Biochemist: A tyrosine sits among greasy and polar side chains in a pocket of our target, an ABM domain-containing protein from an Acidimicrobiales bacterium.

The target sequence is: MTVTITIAFEAGEGCRDELVDAMIGVIPDTQAFEGCENIRFVESVDQPGSLLLVEDWASIEHYQRYKAWRAESGTSVLSKGLVKGTPETQVFNPLL

The starting minibinder, of 88 residues, is: PSEEEARRFDERLRRVIRKLIRKFLSGEDPEEVERELERVLQSYDGTGEEIMDRALAALEEVLEEVPPEKREEARRFARVVIFSFFSQ

A model of the two together, with the target as the first chain:
């Protein structure tokens, strides 16, 4: 069953441009991963540096395999010094 | 964060990671403890790198309590869980 994943995160002070560039650089690997159907990467209009990924996956199991791959390979951008705090991830069932 | 806040964060990390490893070793479902770990990680006002570094350090301390023959599999499991909150 298709799922939508949101990942909200904040750029560290003075890090917005570098973080955005780094994330754009790794998104192709995510897009190529089995089960990834769509990715949007957006920024809050009112709060520069407040960023959101919106991803569609063929199933929660596909997304979980992707997360495991990033963890095992150590290639996550969100665990670097450019991000403030811990990202907030939510999982949604599509209603439309 | 103050030195006291960091020390308290490290203590909370050790406590929840200990629960996580116990669930893994017993074969019980870790889902509730994984959510607790997420809340602990989100409670600290540091960079993603600092939070990750502290979580991994806490894991190594907790692993000293695990039988030597089980440590590598417990480490591998716990690292996957910790990194998953920062996966992208």
């Amino acid at each position: 069953m298709t799922v939508t994943i949101t990942i909200a995160f904040e750029a560290g002070e003075g890090c917005r441009d570098e973080l955005v560039d780094a994330m754009i650089g790794v998104i192709p690997d995510t897009q190529a991963f089995e089960g990834c159907e769509n990715i949007r990467f957006v920024e809050s209009v009112d709060q520069p540096g407040s960023l959101l990924l919106v991803e569609d996956w063929a199933s929660i199991e596909h997304y979980q395999r992707y997360k495991a791959w990033r963890a095992e390979s150590g290639t996550s951008v969100l665990s670097k010094g450019l991000v403030k705090g811990t990202p907030e991830t939510q999982v949604f069932n599509p209603l439309l | 964060p103050s030195e006291e806040e960091a020390r308290r964060f490290d203590e909370r990390l050790r406590r929840v990671i200990r629960k996580l490893i116990r669930k893994f070793l017993s074969g019980e479902d870790p889902e509730e403890v994984e959510r607790e770990l997420e809340r602990v990680l989100q409670s600290y006002d540091g960079t993603g790198e600092e939070i990750m570094d502290r979580a991994l350090a806490a894991l190594e301390e907790v692993l000293e309590e695990v039988p030597p023959e089980k440590r590598e599999e417990a480490r591998r499991f716990a690292r996957v869980v910790i990194f998953s909150f920062f996966s992208q």

How do they meet?

Structural biologist: Every structure and every rise or fall in binding here is a computed prediction, unconfirmed by measurement. That tyrosine is target Y66. The binder's terminal Q88 hydrogen-bonds to it and to target T30 and E55, while nestling against target M23, L53 and L78. Binder F86 rests on the target loop spanning S76 to P87, whose backbone pairs with binder G46, G48 and E49.

Biochemist: The first trial combines M to F at position 52, V to S at 80, F to L at 85 and Q to S at 88. What happens?

Structural biologist: Computed binding goes down sharply, and no reliable complex emerges. Serine is probably too short for the pocket contacts of binder Q88, while the other replaced residues only graze the target. Still, no substitution is isolated.

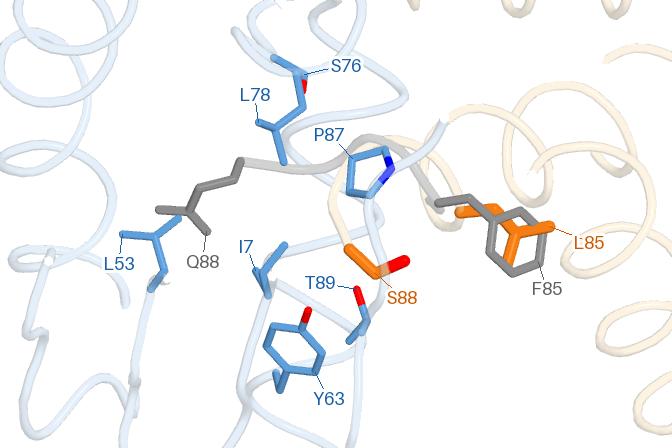
Q to S at position 88 and F to L at 85, overlaid on the starting pose near target L53, L78 and P87, with old side chains gray, new ones orange and target residues blue. These views use one predicted model apiece and draw its polar contacts as dashes; the discussion ignores those that don't recur across predictions.

Biochemist: What about S to L at position 84?

Structural biologist: It is predicted to impair binding severely. The serine lightly brushes target K67 and A71, and leucine leaves the binder's placement uncertain, perhaps by crowding that helix.

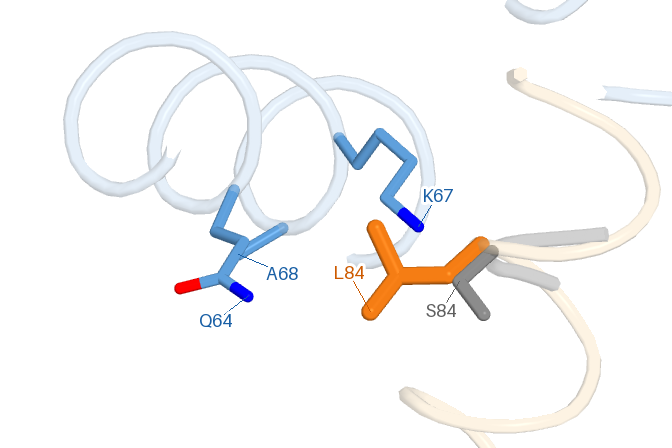
S to L at position 84, overlaid on the starting pose near target Q64, K67 and A68.

Biochemist: And E to M at position 38?

Structural biologist: That is far inferior by the score, with no dependable docking. The glutamate hardly reaches target T89, so its contacts don't explain this.

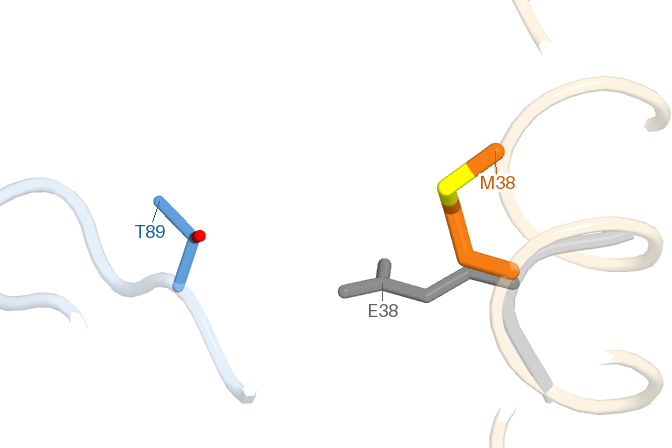
E to M at position 38, overlaid on the starting pose near target T89.

Biochemist: How does G to A at position 48 fare?

Structural biologist: Computed binding goes up greatly, making this the parent sequence for subsequent substitutions. Alanine keeps glycine's backbone hydrogen bond to target V83 and adds packing against target S79 and V83, suggesting its methyl fills a small gap. Binder T47 and M52 settle onto target G81 and S79 respectively, and binder E49 trades its hydrogen bond to target K80 for one to G81.

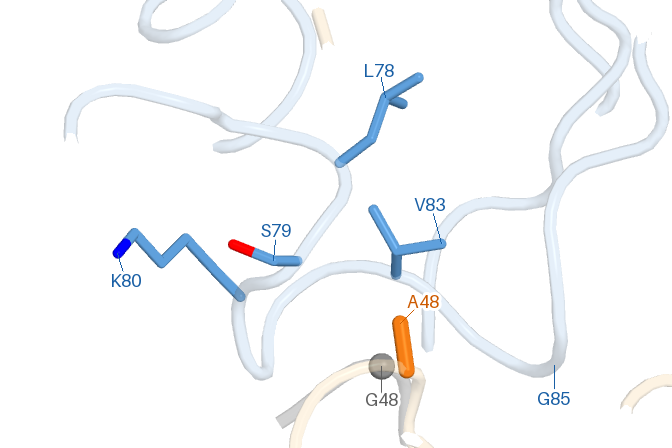
G to A at position 48, beside target S79, K80 and V83.

Biochemist: Next, T to W at position 47, A to H at 48 and Q to W at 88?

Structural biologist: Together they are expected to hurt badly. Binder W47 touches more surface, but H48 loses target S79. Binder W88 reaches hydrophobic residues, including target F9, while giving up hydrogen bonds to target T30 and E55. Extra bulk seems a poor exchange for polar pairing, though the effects are entangled.

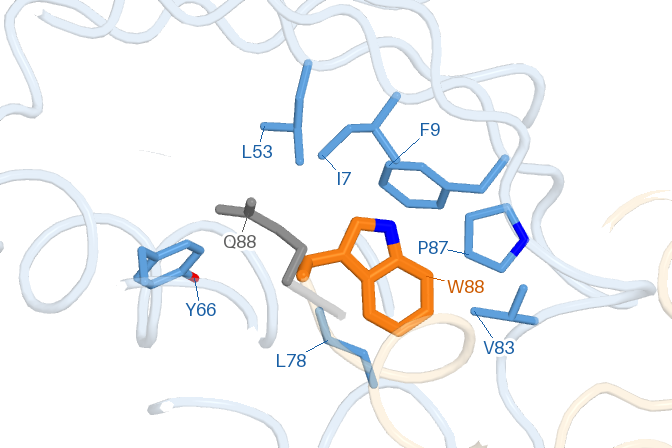
Q to W at position 88, among target I7, F9, L53 and Y66.

Biochemist: What of I to Q at position 51, F to Y at 85 and F to L at 86?

Structural biologist: Computed binding drops steeply, without a trustworthy arrangement. In the parent sequence, I51 covers target G85, and F86 covers target S79, T86 and P87, while F85 is peripheral. Thinning that nonpolar cover may be responsible.

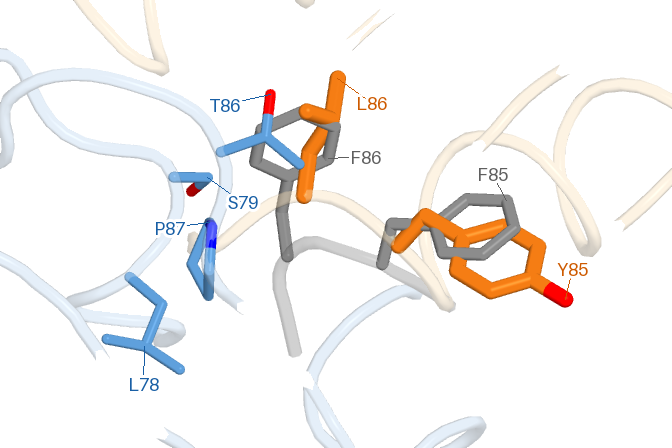
F to L at position 86 and F to Y at 85, overlaid on the parent's pose near target S79, T86 and P87.

Biochemist: And Q to E at position 42?

Structural biologist: It is predicted to impair binding greatly. Both side chains lie against target T86, but glutamate brings a negative charge close to target E88, so repulsion is the likely cause.

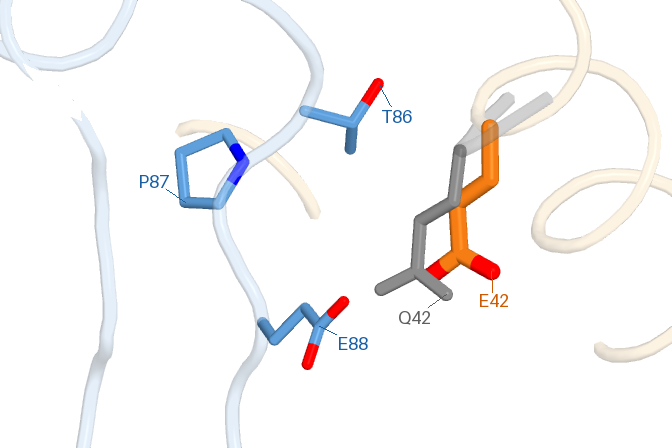
Q to E at position 42, beside target T86, P87 and E88.

Biochemist: How about A to L at position 48, F to W at 83 and Q to L at 88?

Structural biologist: This trial is far inferior by the score, and its binding mode is unresolved. Larger residues now face target V83 and A71, and a leucine side chain cannot reproduce glutamine's pocket hydrogen bonds. Any of these could contribute.

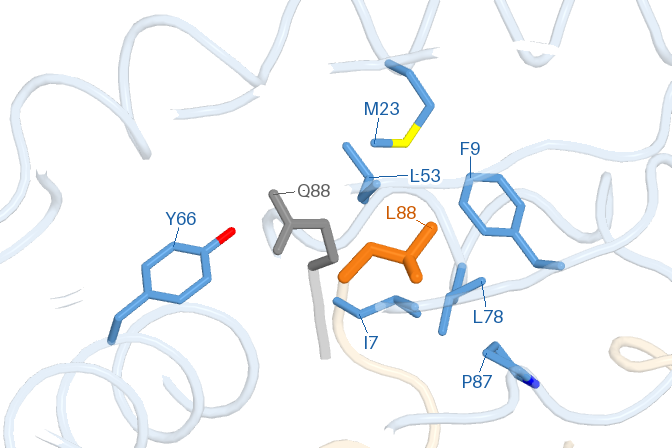
Q to L at position 88, among target M23, L53, Y66 and L78.

Biochemist: Then L to Q at position 41, T to L at 47 and F to A at 83?

Structural biologist: Computed binding goes down a long way. Binder Q41 keeps the backbone hydrogen bond to target T86 but loses leucine's packing. Binder L47 only skims target G81, while A83 still meets target A71. Binder Q88 also loses hydrogen bonds to target T30 and Y66, suggesting the disturbance spreads.

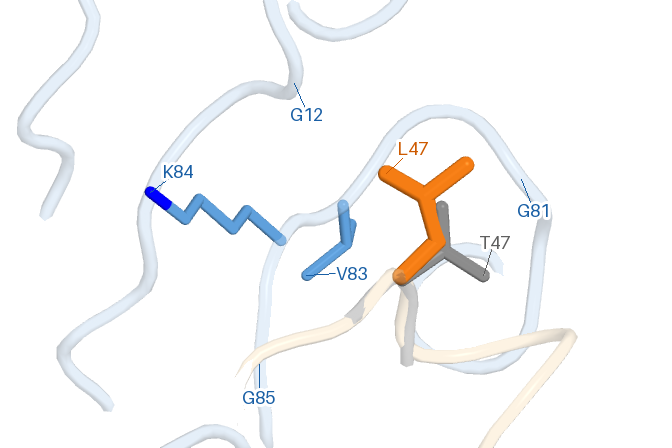
T to L at position 47, near target G12, G81 and V83.

Biochemist: What follows from V to I at position 40, V to I at 80 and F to G at 83?

Structural biologist: They are predicted to improve binding, and all enter the parent sequence. Binder I80 reaches target A68 and E72, where valine has no stable contact. Binder G83 nearly lets go of target A71, and position 40 stays off the interface. Binder R76 gains a salt bridge to target E72. This hold on the helix may outweigh losses elsewhere, including binder Q88's hydrogen bond to target E55.

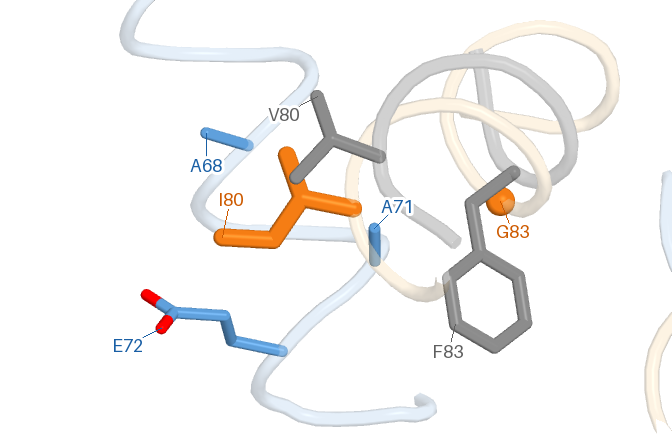
V to I at position 80 and F to G at 83, facing target A68, A71 and E72.

Biochemist: And E to A at position 38, Q to M at 42 and E to W at 49?

Structural biologist: They are expected to hurt considerably. Binder M42 and W49 lose hydrogen bonds to the target backbone at P87 and G81 respectively, and binder A38 makes no lasting contact. The salt bridge to target E72 also disappears. Lost polar contacts plausibly account for the decline.

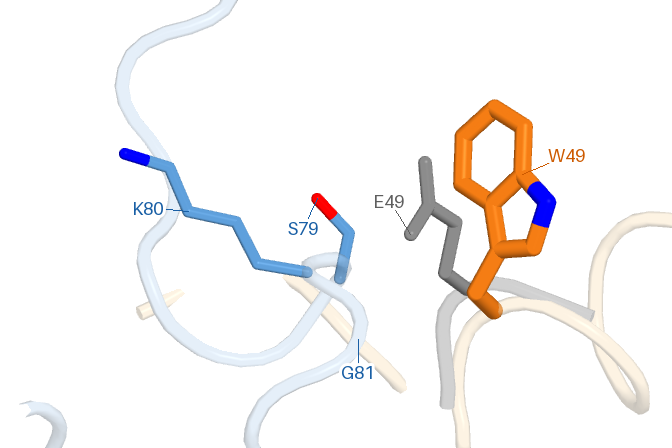
E to W at position 49, near target S79, K80 and G81.

Biochemist: What does S to A at position 26 do?

Structural biologist: Computed binding is essentially unchanged, so the parent sequence keeps serine. Neither residue, on the binder's first helix, engages the target consistently.

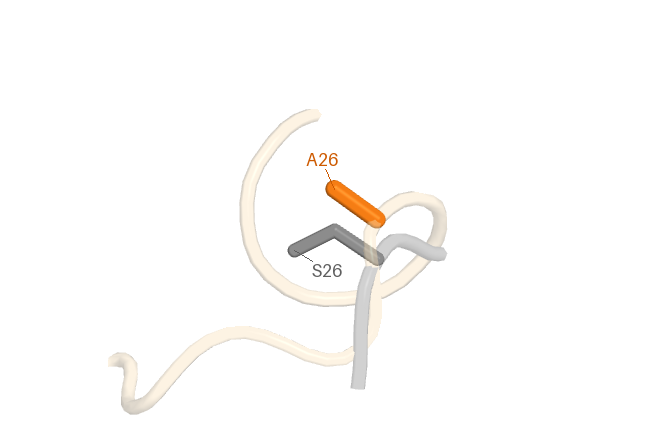
S to A at position 26, with no target residue close enough to draw.

Biochemist: And F to T at position 86?

Structural biologist: It is far inferior by the score, with no reliable placement. The ring spreads across target L78, S79, T86 and P87, a surface that small, branched threonine probably cannot cover.

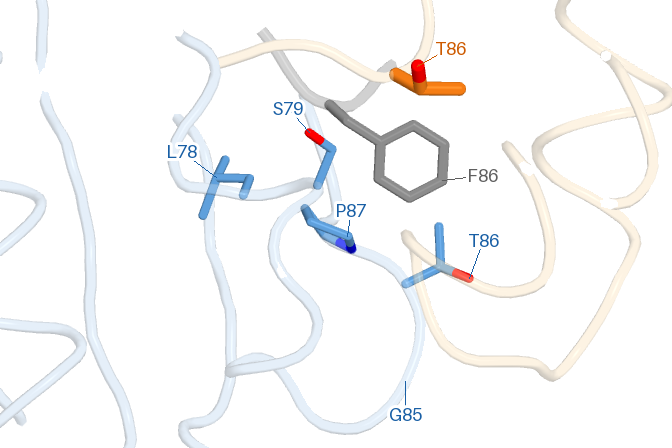
F to T at position 86, beside target L78, S79, T86 and P87.

Biochemist: How about Q to G at position 42, I to L at 51 and R to Q at 76?

Structural biologist: The combination is predicted to impair binding severely, leaving the complex uncertain. It removes the side chain bonding to target P87, reshapes the one over target G85, and neutralizes the partner of target E72. Their shares cannot be separated.

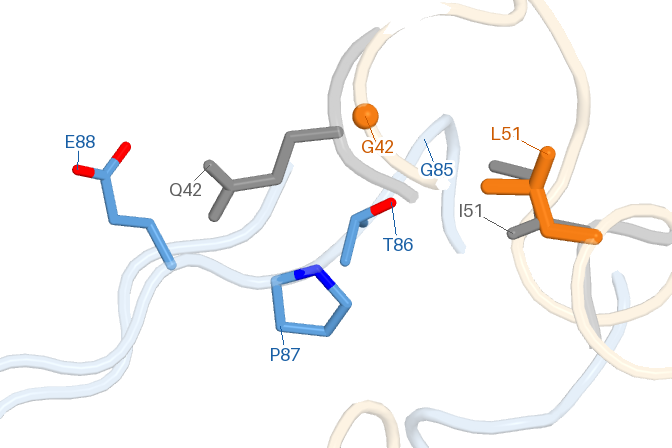
I to L at position 51 and Q to G at 42, along target G85 through E88.

Biochemist: Next, L to I at position 41, I to T at 51, F to Q at 85 and F to R at 86?

Structural biologist: Computed binding falls heavily, and no convincing fit appears. The parent's residues offer nonpolar surface to the target loop around G85, T86 and P87, which these mostly polar replacements presumably match poorly.

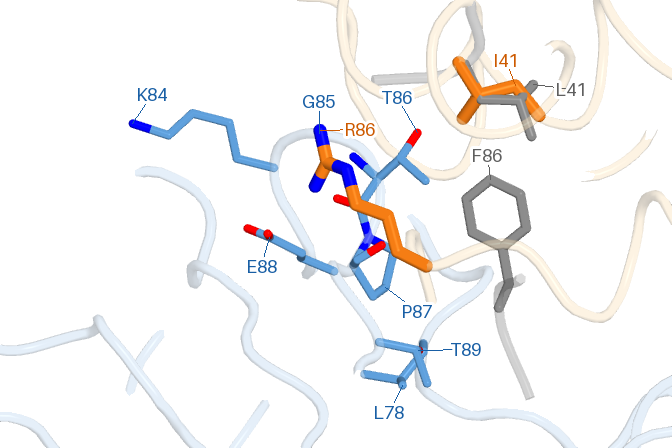
F to R at position 86 and L to I at 41, overlaid on the parent's pose near target L78, T86 and P87.

Biochemist: What about A to L at position 48 alone?

Structural biologist: It is expected to hurt greatly, and the binder cannot be placed with confidence. Alanine fits against target S79 and V83 beside a backbone hydrogen bond, and leucine may strain that close approach.

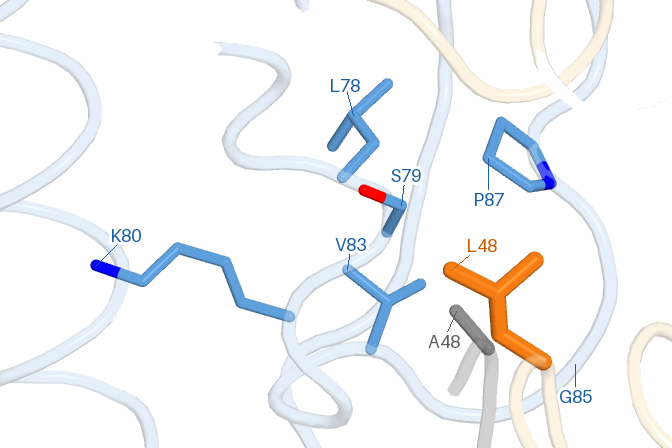
A to L at position 48, beside target S79, V83 and P87.

Biochemist: And M to F at position 52, E to S at 69, A to G at 78 and F to Y at 86?

Structural biologist: This trial is superior by the score and becomes the parent sequence. Binder Y86 preserves the ring's contacts and adds a hydrogen bond to target T86. Binder F52 leans on target S79, which methionine only brushes. Positions 69 and 78 remain off the interface, and binder Q88 loses its backbone hydrogen bond to target S76. The aromatic residues are plausible contributors, but neither is tested alone.

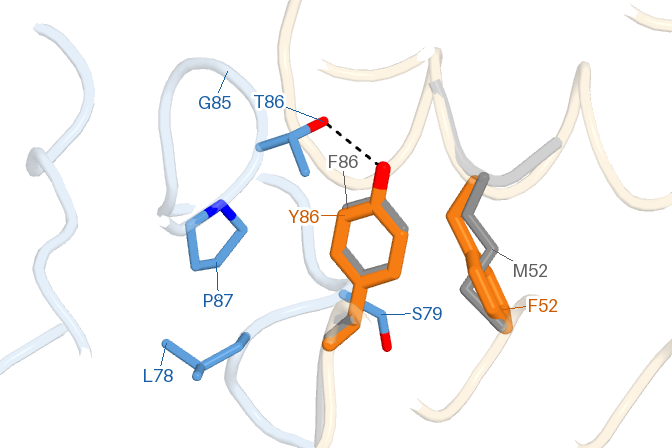
F to Y at position 86 and M to F at 52, beside target S79, T86 and P87.

Biochemist: How does A to Q at position 48 fare?

Structural biologist: Computed binding goes down sharply, with no dependable complex. Polar glutamine fares like greasy leucine, suggesting that size is the difficulty in alanine's spot against target S79 and V83.

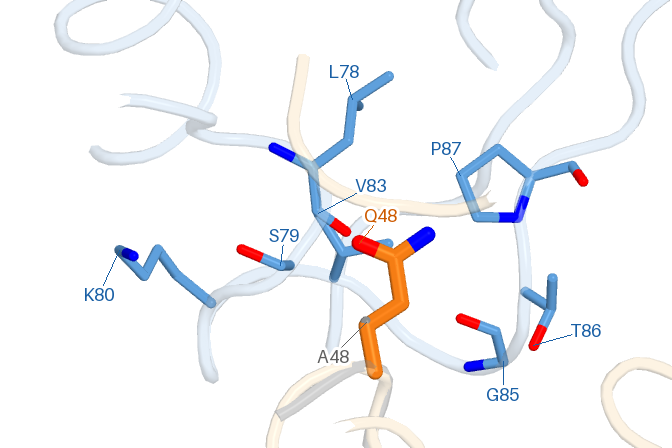
A to Q at position 48, overlaid on the parent's pose near target S79 and V83.

Biochemist: What of A to W at position 48, Y to E at 86 and Q to Y at 88?

Structural biologist: They are predicted to impair binding greatly. Binder W48 keeps the backbone bond to target V83 and spreads along the loop, but leaves target S79. Binder E86 exchanges aromatic packing for a salt bridge to target K80. Binder Y88 occupies the pocket without hydrogen bonds to target T30 and Y66. The new contacts apparently cannot compensate.

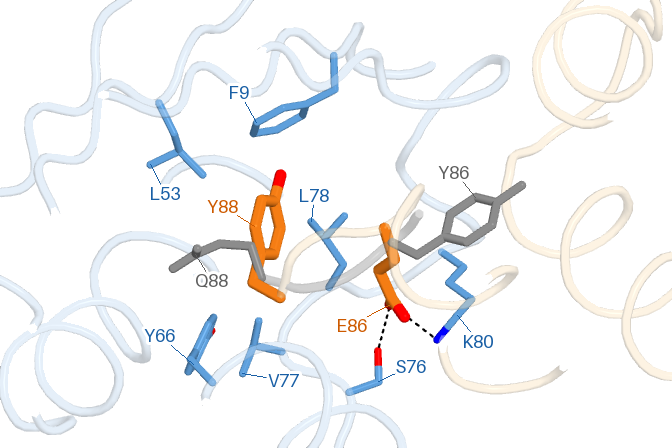
Q to Y at position 88 and Y to E at 86, near target L53, Y66, S76 and K80.

Biochemist: Which design comes out best overall?

Structural biologist: The one carrying I40, A48, F52, S69, G78, I80, G83 and Y86. It is far superior to the start by the score, and its interface is confidently predicted.

Its sequence is: PSEEEARRFDERLRRVIRKLIRKFLSGEDPEEVERELERILQSYDGTAEEIFDRALAALEEVLEEVPPSKREEARRFGRIVIGSFYSQ

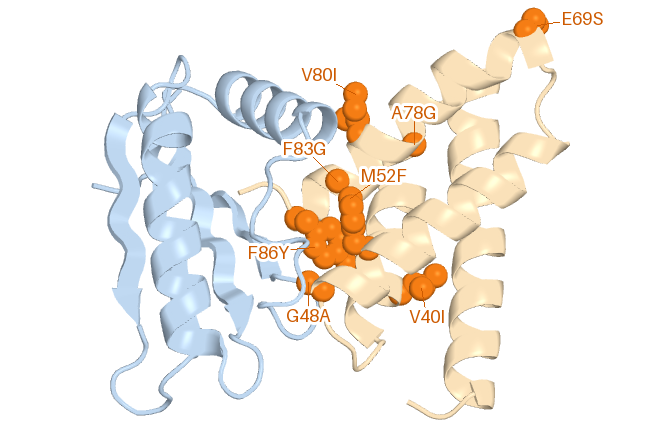
The whole final complex, with the target pale blue, the binder pale orange and side chains differing from the start as orange spheres.

Biochemist: So what does this target want from a binder?

Structural biologist: The predictions favor glutamine at binder position 88, hydrogen-bonding to target T30 and Y66, although it is only ever replaced alongside other residues. Along the target loop, they favor alanine at binder position 48 and an aromatic ring at 86. With less isolated evidence, they favor nonpolar binder L41, I51 and F52, plus Q42 and E49 to bond with the target backbone. Against the target helix, the favored arrangement has binder I80 for packing and a positive R76 opposite target E72.

In the binder, the predictions argue against residues larger than alanine at 48, negative charge at 42, losing the ring at 86, leucine at 84 and, for unexplained reasons, methionine at 38. They favor a snug fit with polar partners satisfied over simply adding bulk.